Design review of a minibinder against a PRC-barrel protein

A tryptophan, set in a loop just past a short helix, marked one side of the site on this target, a PRC-barrel domain-containing protein from Thermoactinomycetaceae. Nearby lay strands and loops rich in proline, serine and acidic residues. The binder had 76 residues and faced this surface with two helices and an N-terminal loop. Nothing was measured in a lab, so every structure and outcome here was computed.

Target sequence: MRKSQDVIGLPVYHAQTGRHLGTVRDLLFDEMQRFCGLLLEDGGVFKPGRYLPSELIGAIGTDAVMADSEPIPYSSPQALQRWTGMLTGQRKLRGRPVMTEQGQALGMVEDVYFLENAGTLVGYELSDGWWSDWREGRKVLRAPCPLIWGEEILIAPAVGWQMDE

Starting binder: MSKRKKMTLEDFLKELDEINEWFAKQLYRKTKEIIKAKDNPEKLKRAVKKLERMLLAYYRNFRDLIKEYKKSIEEQ

Computed backbone of the complex, before any changes:
Amino acid sequence: MRKSQDVIGLPVYHAQTGRHLGTVRDLLFDEMQRFCGLLLEDGGVFKPGRYLPSELIGAIGTDAVMADSEPIPYSSPQALQRWTGMLTGQRKLRGRPVMTEQGQALGMVEDVYFLENAGTLVGYELSDGWWSDWREGRKVLRAPCPLIWGEEILIAPAVGWQMDE
Amino acid sequence: MSKRKKMTLEDFLKELDEINEWFAKQLYRKTKEIIKAKDNPEKLKRAVKKLERMLLAYYRNFRDLIKEYKKSIEEQ
């Protein structure tokens, strides 16, 4: 179990050759809230973007990601619309309000916990703002059921989630 | 305000070419890895497993790209 922001910024190396393949820019999730792969930092103005499908990840270590293949190039920004990113895209998770079905605000998404073995999201770290976080710490919302990914907000169902701390 | 852009047929065909070119390169490399590993059963098992994962990644991404294009057609 890892936090997504602990993976963002890690170098990616080819497991066979040791070649540096890029740096993790974001994590990508599908509409079933499953981890689908890593978006890599851009290779420059005239180079295609690149992403690494979760099937081609050998290991997500503490200090590096080891890849079994080179990442897949893409040219069109519309190709990224297949996924929800943690930090990038129109539907990015970070900063989204989380509310209960009764309209109670629980905070905003700051980070997520996911299972490294191409698993699902297993928790959300919530923030009420920089000052509140410093004074009270961040809340962790665990959900045996996933949150509902609405167009503007995330919704906690009436049952099936727990607030830690 | 940035608008969400539909995937045109030209965009879709370009992205398919990207994925298929990548696939051809990876298939060639994985096949060479298997040939180099032929006399070591443990290396051979690992090489075949990596090929299988690459094929699954190709299939999923090809399928998902088609689904994204279909959404663009249905939103006209």
């Amino acid at each position: 179990m890892r936090k997504s922001q602990d993976v963002i910024g890690l170098p990616v190396y080819h497991a066979q050759t040791g070649r540096h393949l890029g740096t993790v820019r974001d994590l990508l999730f599908d509409e079933m809230q499953r981890f689908c792969g890593l978006l890599l930092e851009d290779g420059g103005v005239f180079k295609p973007g690149r992403y690494l499908p979760s099937e081609l990840i050998g290991a997500i270590g503490t200090d590096a990601v080891m890849a079994d293949s080179e990442p897949i190039p893409y040219s069109s920004p519309q190709a990224l619309q297949r996924w929800t990113g943690m930090l990038t895209g129109q539907r990015k998770l970070r900063g989204r309000p989380v509310m209960t079905e009764q309209g109670q605000a629980l905070g905003m998404v700051e980070d997520v916990y996911f299972l490294e073995n191409a698993g699902t999201l297993v928790g959300y770290e919530l923030s009420d703002g920089w000052w509140s976080d410093w004074r009270e710490g961040r809340k962790v919302l665990r959900a045996p059921c996933p949150l509902i990914w609405g167009e503007e907000i995330l919704i906690a169902p009436a049952v099936g989630w727990q607030m830690d701390e | 305000m940035s608008k969400r852009k539909k995937m045109t047929l030209e965009d879709f065909l370009k992205e398919l070419d990207e994925i298929n070119e990548w696939f051809a390169k990876q298939l060639y490399r994985k096949t060479k890895e298997i040939i180099k590993a032929k006399d070591n059963p443990e290396k051979l098992k690992r090489a075949v497993k990596k090929l299988e994962r690459m094929l699954l990644a190709y299939y999923r991404n090809f399928r998902d790209l088609i689904k994204e294009y279909k959404k663009s057609i249905e939103e006209q």

Each variant was built on the best design so far, called the template, and compared with it. All mutations were in the binder.

The first variant was R60->W, in helix 2. The arginine had formed a salt bridge with target E55 and a hydrogen bond to the backbone of target C36. The calculation strongly disfavored the change, and the binder could no longer be placed reliably. A rigid, neutral indole probably could not replace a long cation that served both an acid and a backbone group.

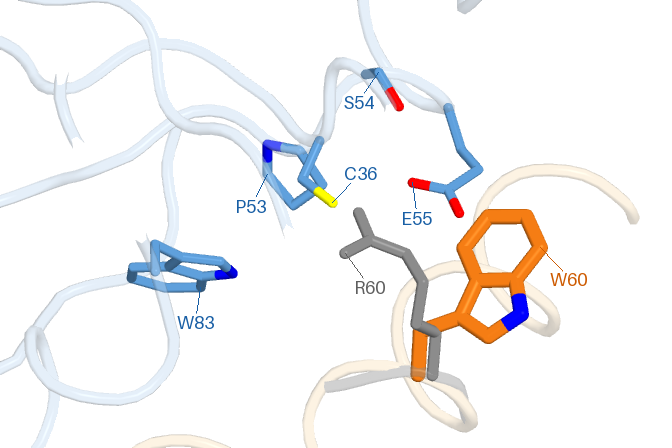
R60->W overlaid on the template's pose near target C36, E55 and W83, with the old side chain gray, the new one orange and target residues blue. In every panel, a dashed line is a polar contact in that particular model; the text goes by what most predictions agree on, which may be fewer bonds.

E15->V changed a helix 1 glutamate that lay against target Y74, S76 and A79 and hydrogen-bonded to the backbone of S75 and S76. Predicted affinity was far lower, with no dependable model of the complex. Valine has no polar group to offer that backbone, which was the likely cost.

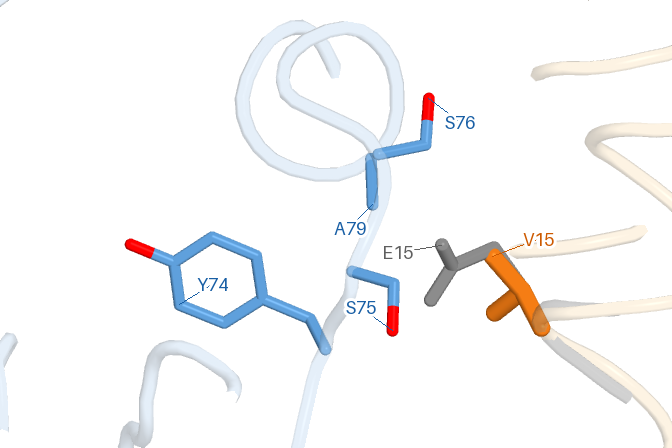
E15->V overlaid on the template's pose beside target Y74, S75, S76 and A79.

E15->K put a long, positive side chain in place of the same glutamate, against the same stretch of target. It too was heavily disfavored by the calculation and left the binding mode uncertain. Backbone NH groups just before a helix suit a carboxylate, so both results pointed to a need for a hydrogen-bond acceptor, which neither valine nor lysine supplies.

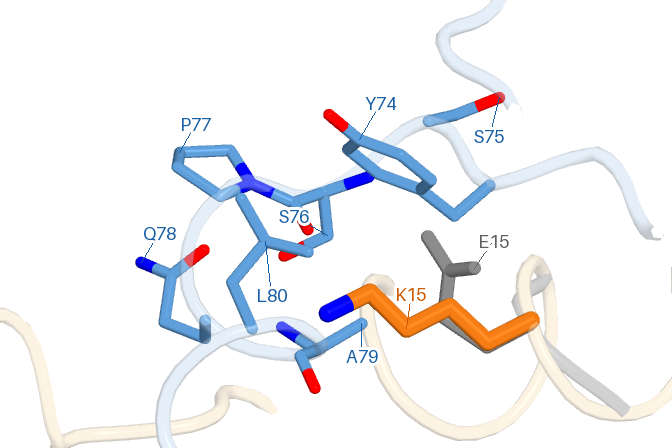
E15->K overlaid on the template's pose along target Y74 to L80.

R4->Q and R53->V came together. Binder R4, in the N-terminal loop, had rested on target Q81, while R53 in helix 2 had a salt bridge with target D68. The pair gave a much lower predicted affinity and no trustworthy complex. Removing the charge opposite D68 was a plausible cause, but the two mutations could not be separated.

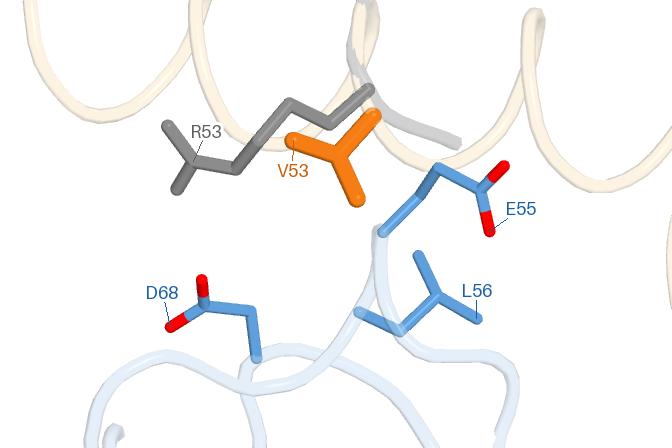
R53->V overlaid on the template's pose near target E55, L56 and D68.

K6->Q and M7->S both altered the N-terminal loop, where the lysine had grazed target Q78 and the methionine had lain against it. The calculation disfavored this variant by a wide margin and found no convincing placement. Serine offers much less surface than methionine and may have loosened the loop's hold, though K6->Q could also have contributed.

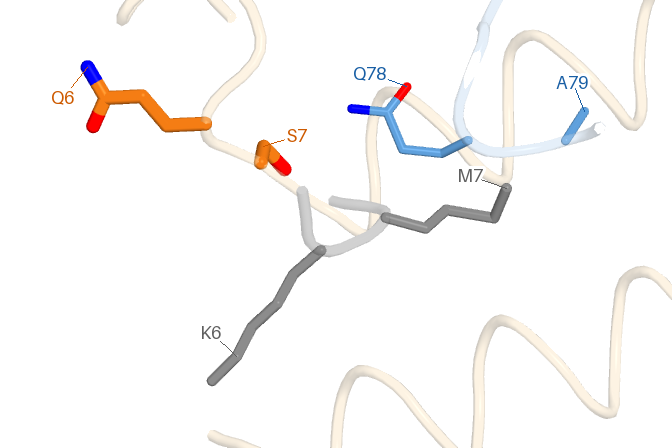
M7->S and K6->Q overlaid on the template's pose beside target Q78 and A79.

K50->H replaced a helix 2 lysine that leaned on target D68 without forming a salt bridge. Predicted affinity was essentially unchanged, and the template was kept. Histidine made the same contact, while binder K30 lost its hydrogen bonds to target D68 and S69. A full positive charge seemed unnecessary at position 50.

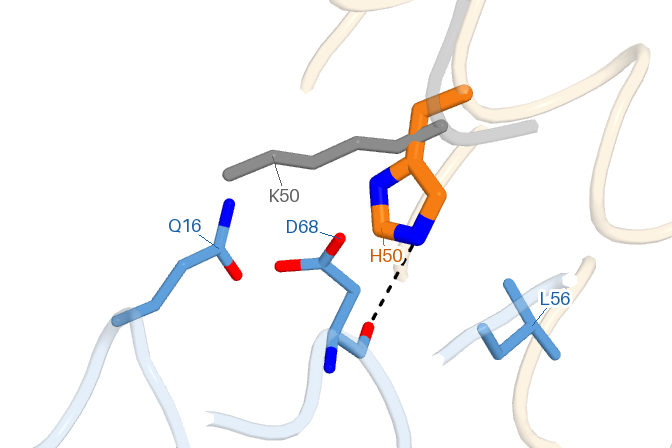
K50->H near target Q16, L56 and D68.

E68->S shortened a helix 2 glutamate that had hydrogen-bonded to target Q81 and lain against Q81 and R82. The calculation was indifferent, so the glutamate stayed. Serine only brushed R82, suggesting that the lost contacts had added little.

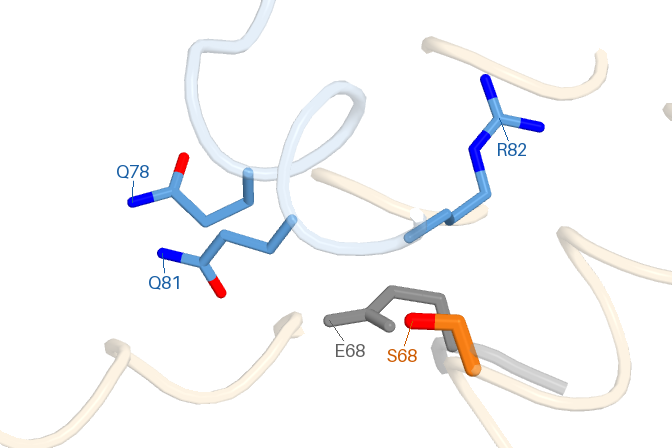
E68->S facing target Q78, Q81 and R82.

The next variant combined W22->I with R53->N. The helix 1 tryptophan had covered target L56, I72 and P73 and hydrogen-bonded to the backbone of E70 and P71, and the arginine had paired with target D68. Predicted affinity was much lower, and the binder's position became doubtful. Isoleucine lacks the indole's broad face and NH, and asparagine lacks arginine's reach and charge, so either could have been responsible.

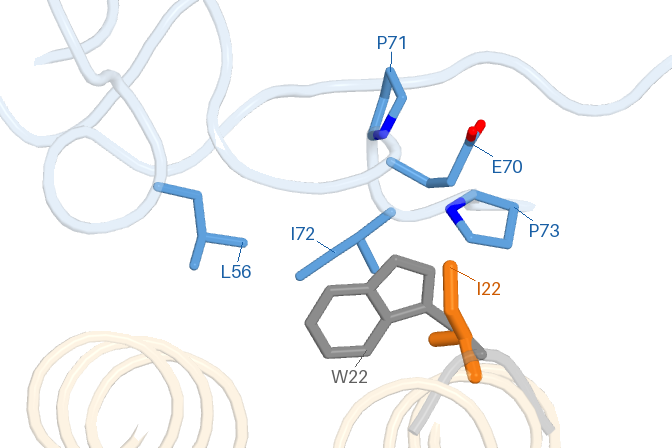
W22->I among target L56, E70, P71, I72 and P73.

K50->L returned to the lysine lying against target D68. The calculation strongly favored it, and this variant became the template. Leucine kept the D68 contact. Elsewhere, binder Q26 gained a hydrogen bond to target S69 and binder D64 met target R82, while binder R29 lost its salt bridge to target E70 and K30 its bond to S69. These shifts did not clearly explain the gain. Since histidine had made no difference, leucine's nonpolar shape and liking for helices probably mattered more than removing the charge.

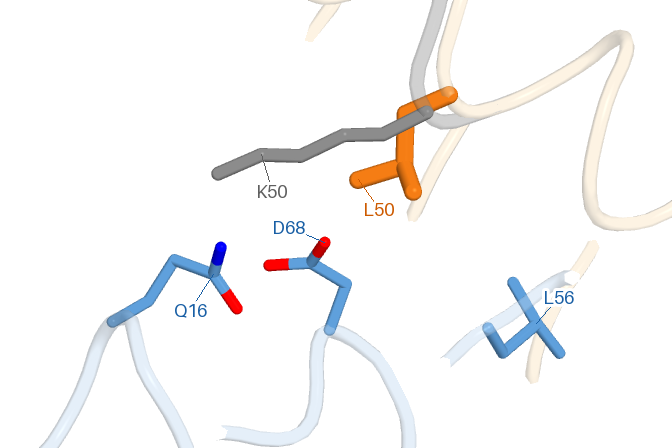
K50->L near target Q16, L56 and D68.

M54->L and K71->R were both in helix 2. In the current template, the methionine only skimmed target L56, and the lysine formed a salt bridge with target E31. Predicted affinity was higher, and both mutations were carried forward. Leucine sat more closely against L56 and arginine kept the salt bridge. Binder W22 also reached target P53, and binder D64 hydrogen-bonded to target W83. A snugger nonpolar fit may have helped, but neither mutation was tested alone.

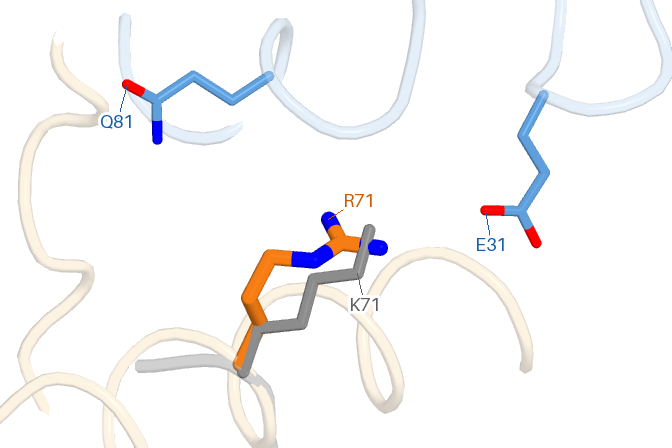
K71->R with target E31 and Q81.

R53->K exchanged one cation for another where the arginine bridged to target D68 and hydrogen-bonded to the backbone of target E55 and I57. Predicted affinity stayed about level, and arginine was retained. Lysine made only glancing contact with target E55, L56 and D68, and the new W22 and D64 contacts disappeared. Arginine's particular bonds thus looked dispensable, although a nearby positive charge may still have mattered.

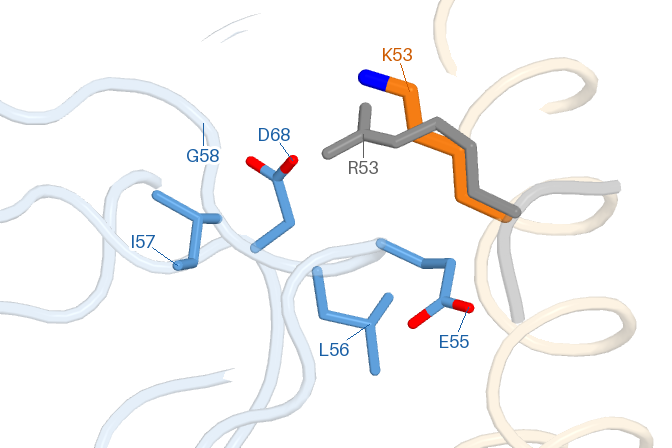
R53->K near target E55, L56, I57 and D68.

N61->A trimmed a helix 2 asparagine that had rested on and hydrogen-bonded to target Y51, with a backbone bond to target R82. The calculation neither favored nor disfavored it, leaving the template as it was. Alanine lightly touched target Y51, I72 and R82. Its strong helix preference may have offset the lost bonds.

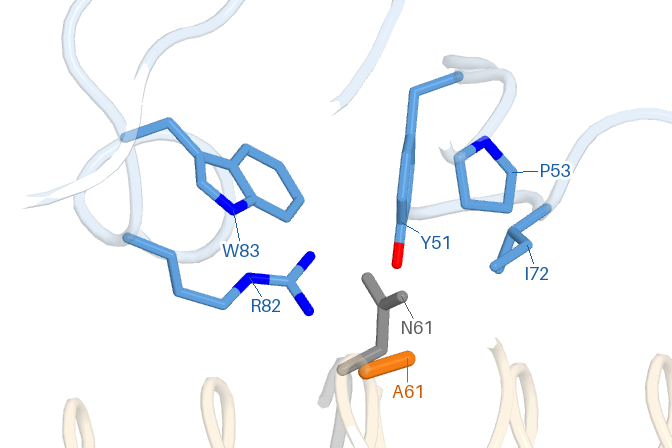
N61->A among target Y51, P53, I72, R82 and W83.

Q26->E added a charge to a helix 1 glutamine that lay against target S69 and E70 and hydrogen-bonded to S69. This was favored by the calculation and became the template. Glutamate stayed against S69 and bonded to the backbone of E70, while binder W22 lost contact with target P73. A carboxylate is a good acceptor for a backbone NH, which may have outweighed the acidic surroundings.

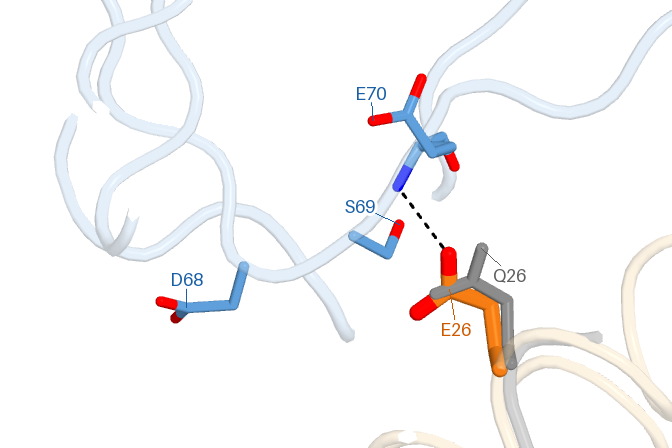
Q26->E beside target D68, S69 and E70.

E26->R reversed the charge at that position, replacing the glutamate that touched target S69 and the E70 backbone. Predicted affinity came out far lower, and glutamate remained. Arginine did form a salt bridge with E70, but the backbone bond was gone, binder E18 left target P73, and binder W22 left target P53. The longer side chain probably shifted helix 1, at a cost the new ion pair did not repay.

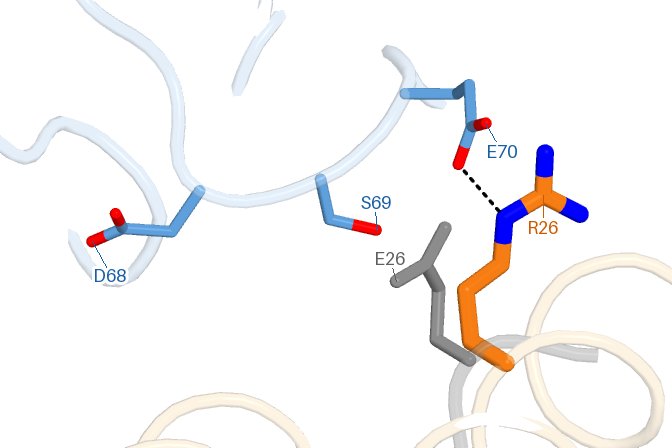
E26->R beside target D68, S69 and E70.

I19->Y was paired with E26->Q, both in helix 1. The isoleucine had just reached target I72 and R82, and the glutamate had contacted target S69 and the E70 backbone. The calculation strongly disfavored the combination. Tyrosine pressed against I72, and glutamine kept the backbone bond but left S69. Binder K14, E15 and W22 lost contact with target S75, A79 and P53, respectively. Restoring glutamine undid an earlier gain, but the larger size of this loss suggested that tyrosine also crowded the interface.

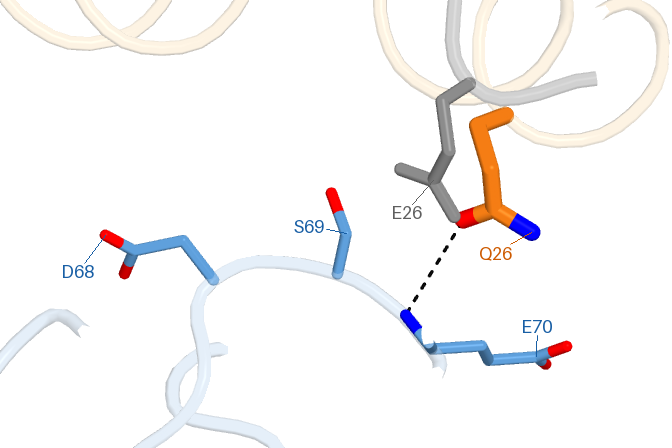
E26->Q beside target D68, S69 and E70.

L56->N changed the binder's own L56, in helix 2, which had only a marginal contact with target E55. Predicted affinity hardly moved, and the mutation was not kept. Asparagine touched E55 just as lightly, as might be expected at the rim of the interface.

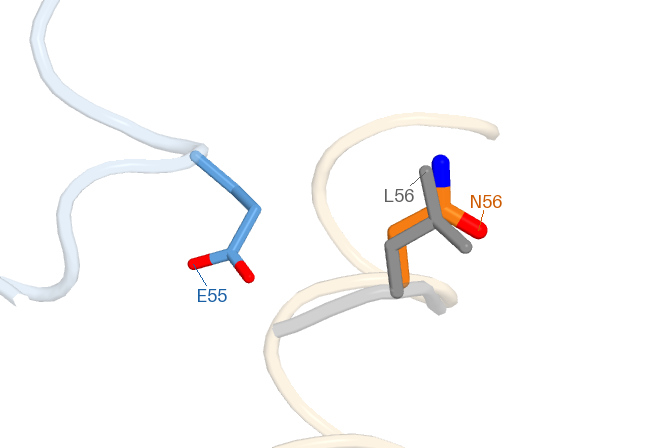
Binder L56->N near target E55.

A57->Q enlarged the neighboring alanine, which nestled against target P53, E55 and L56. The variant had a far lower predicted affinity. Glutamine still touched P53 and L56 but lost E55, and contacts shifted as far away as the binder's N-terminal loop. A long polar side chain probably did not fit a space suited to a methyl group.

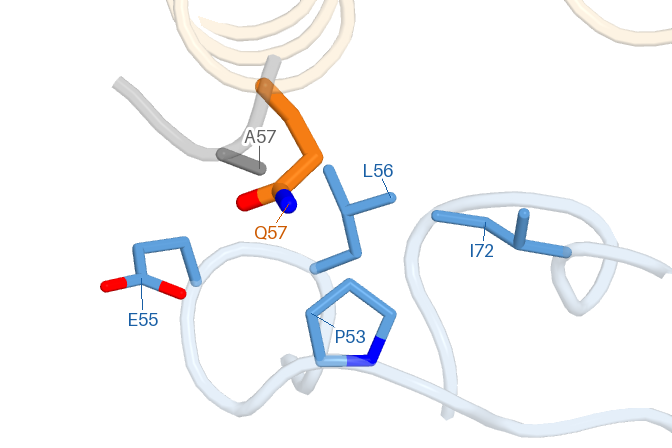
A57->Q against target P53, E55, L56 and I72.

The best design overall carried Q26->E, K50->L, M54->L and K71->R. The calculation favored it strongly over the start and modelled its interface with confidence.

Final binder: MSKRKKMTLEDFLKELDEINEWFAKELYRKTKEIIKAKDNPEKLKRAVKLLERLLLAYYRNFRDLIKEYKRSIEEQ

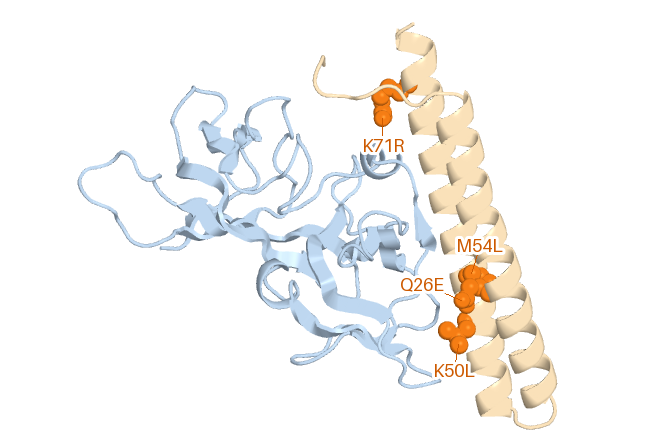
The whole final complex, with the target pale blue, the binder pale orange and side chains that differ from the start as orange spheres.

Taken together, the predictions favored a binder that satisfied the target's exposed backbone. The clearest preferences were glutamate at binder position 15 for target S75 and S76, glutamate at 26 for the target's S69 and E70 loop, and arginine at 60 for target C36 and E55. They also favored a small residue at 57 against target P53 and L56, and leucine at 50 beside target D68. Support for binder W22 over the nonpolar patch, a cation at 53, M7 in the loop, and L54 with R71 was less direct, since it came from paired mutations. Binder positions 56, 61 and 68 tolerated the substitutions tried. The changes to avoid, by these predictions, were losing the acceptor at 15 or the arginine at 60, adding bulk at 57 and probably at 19, and placing arginine at 26 simply because the target offered an acid nearby.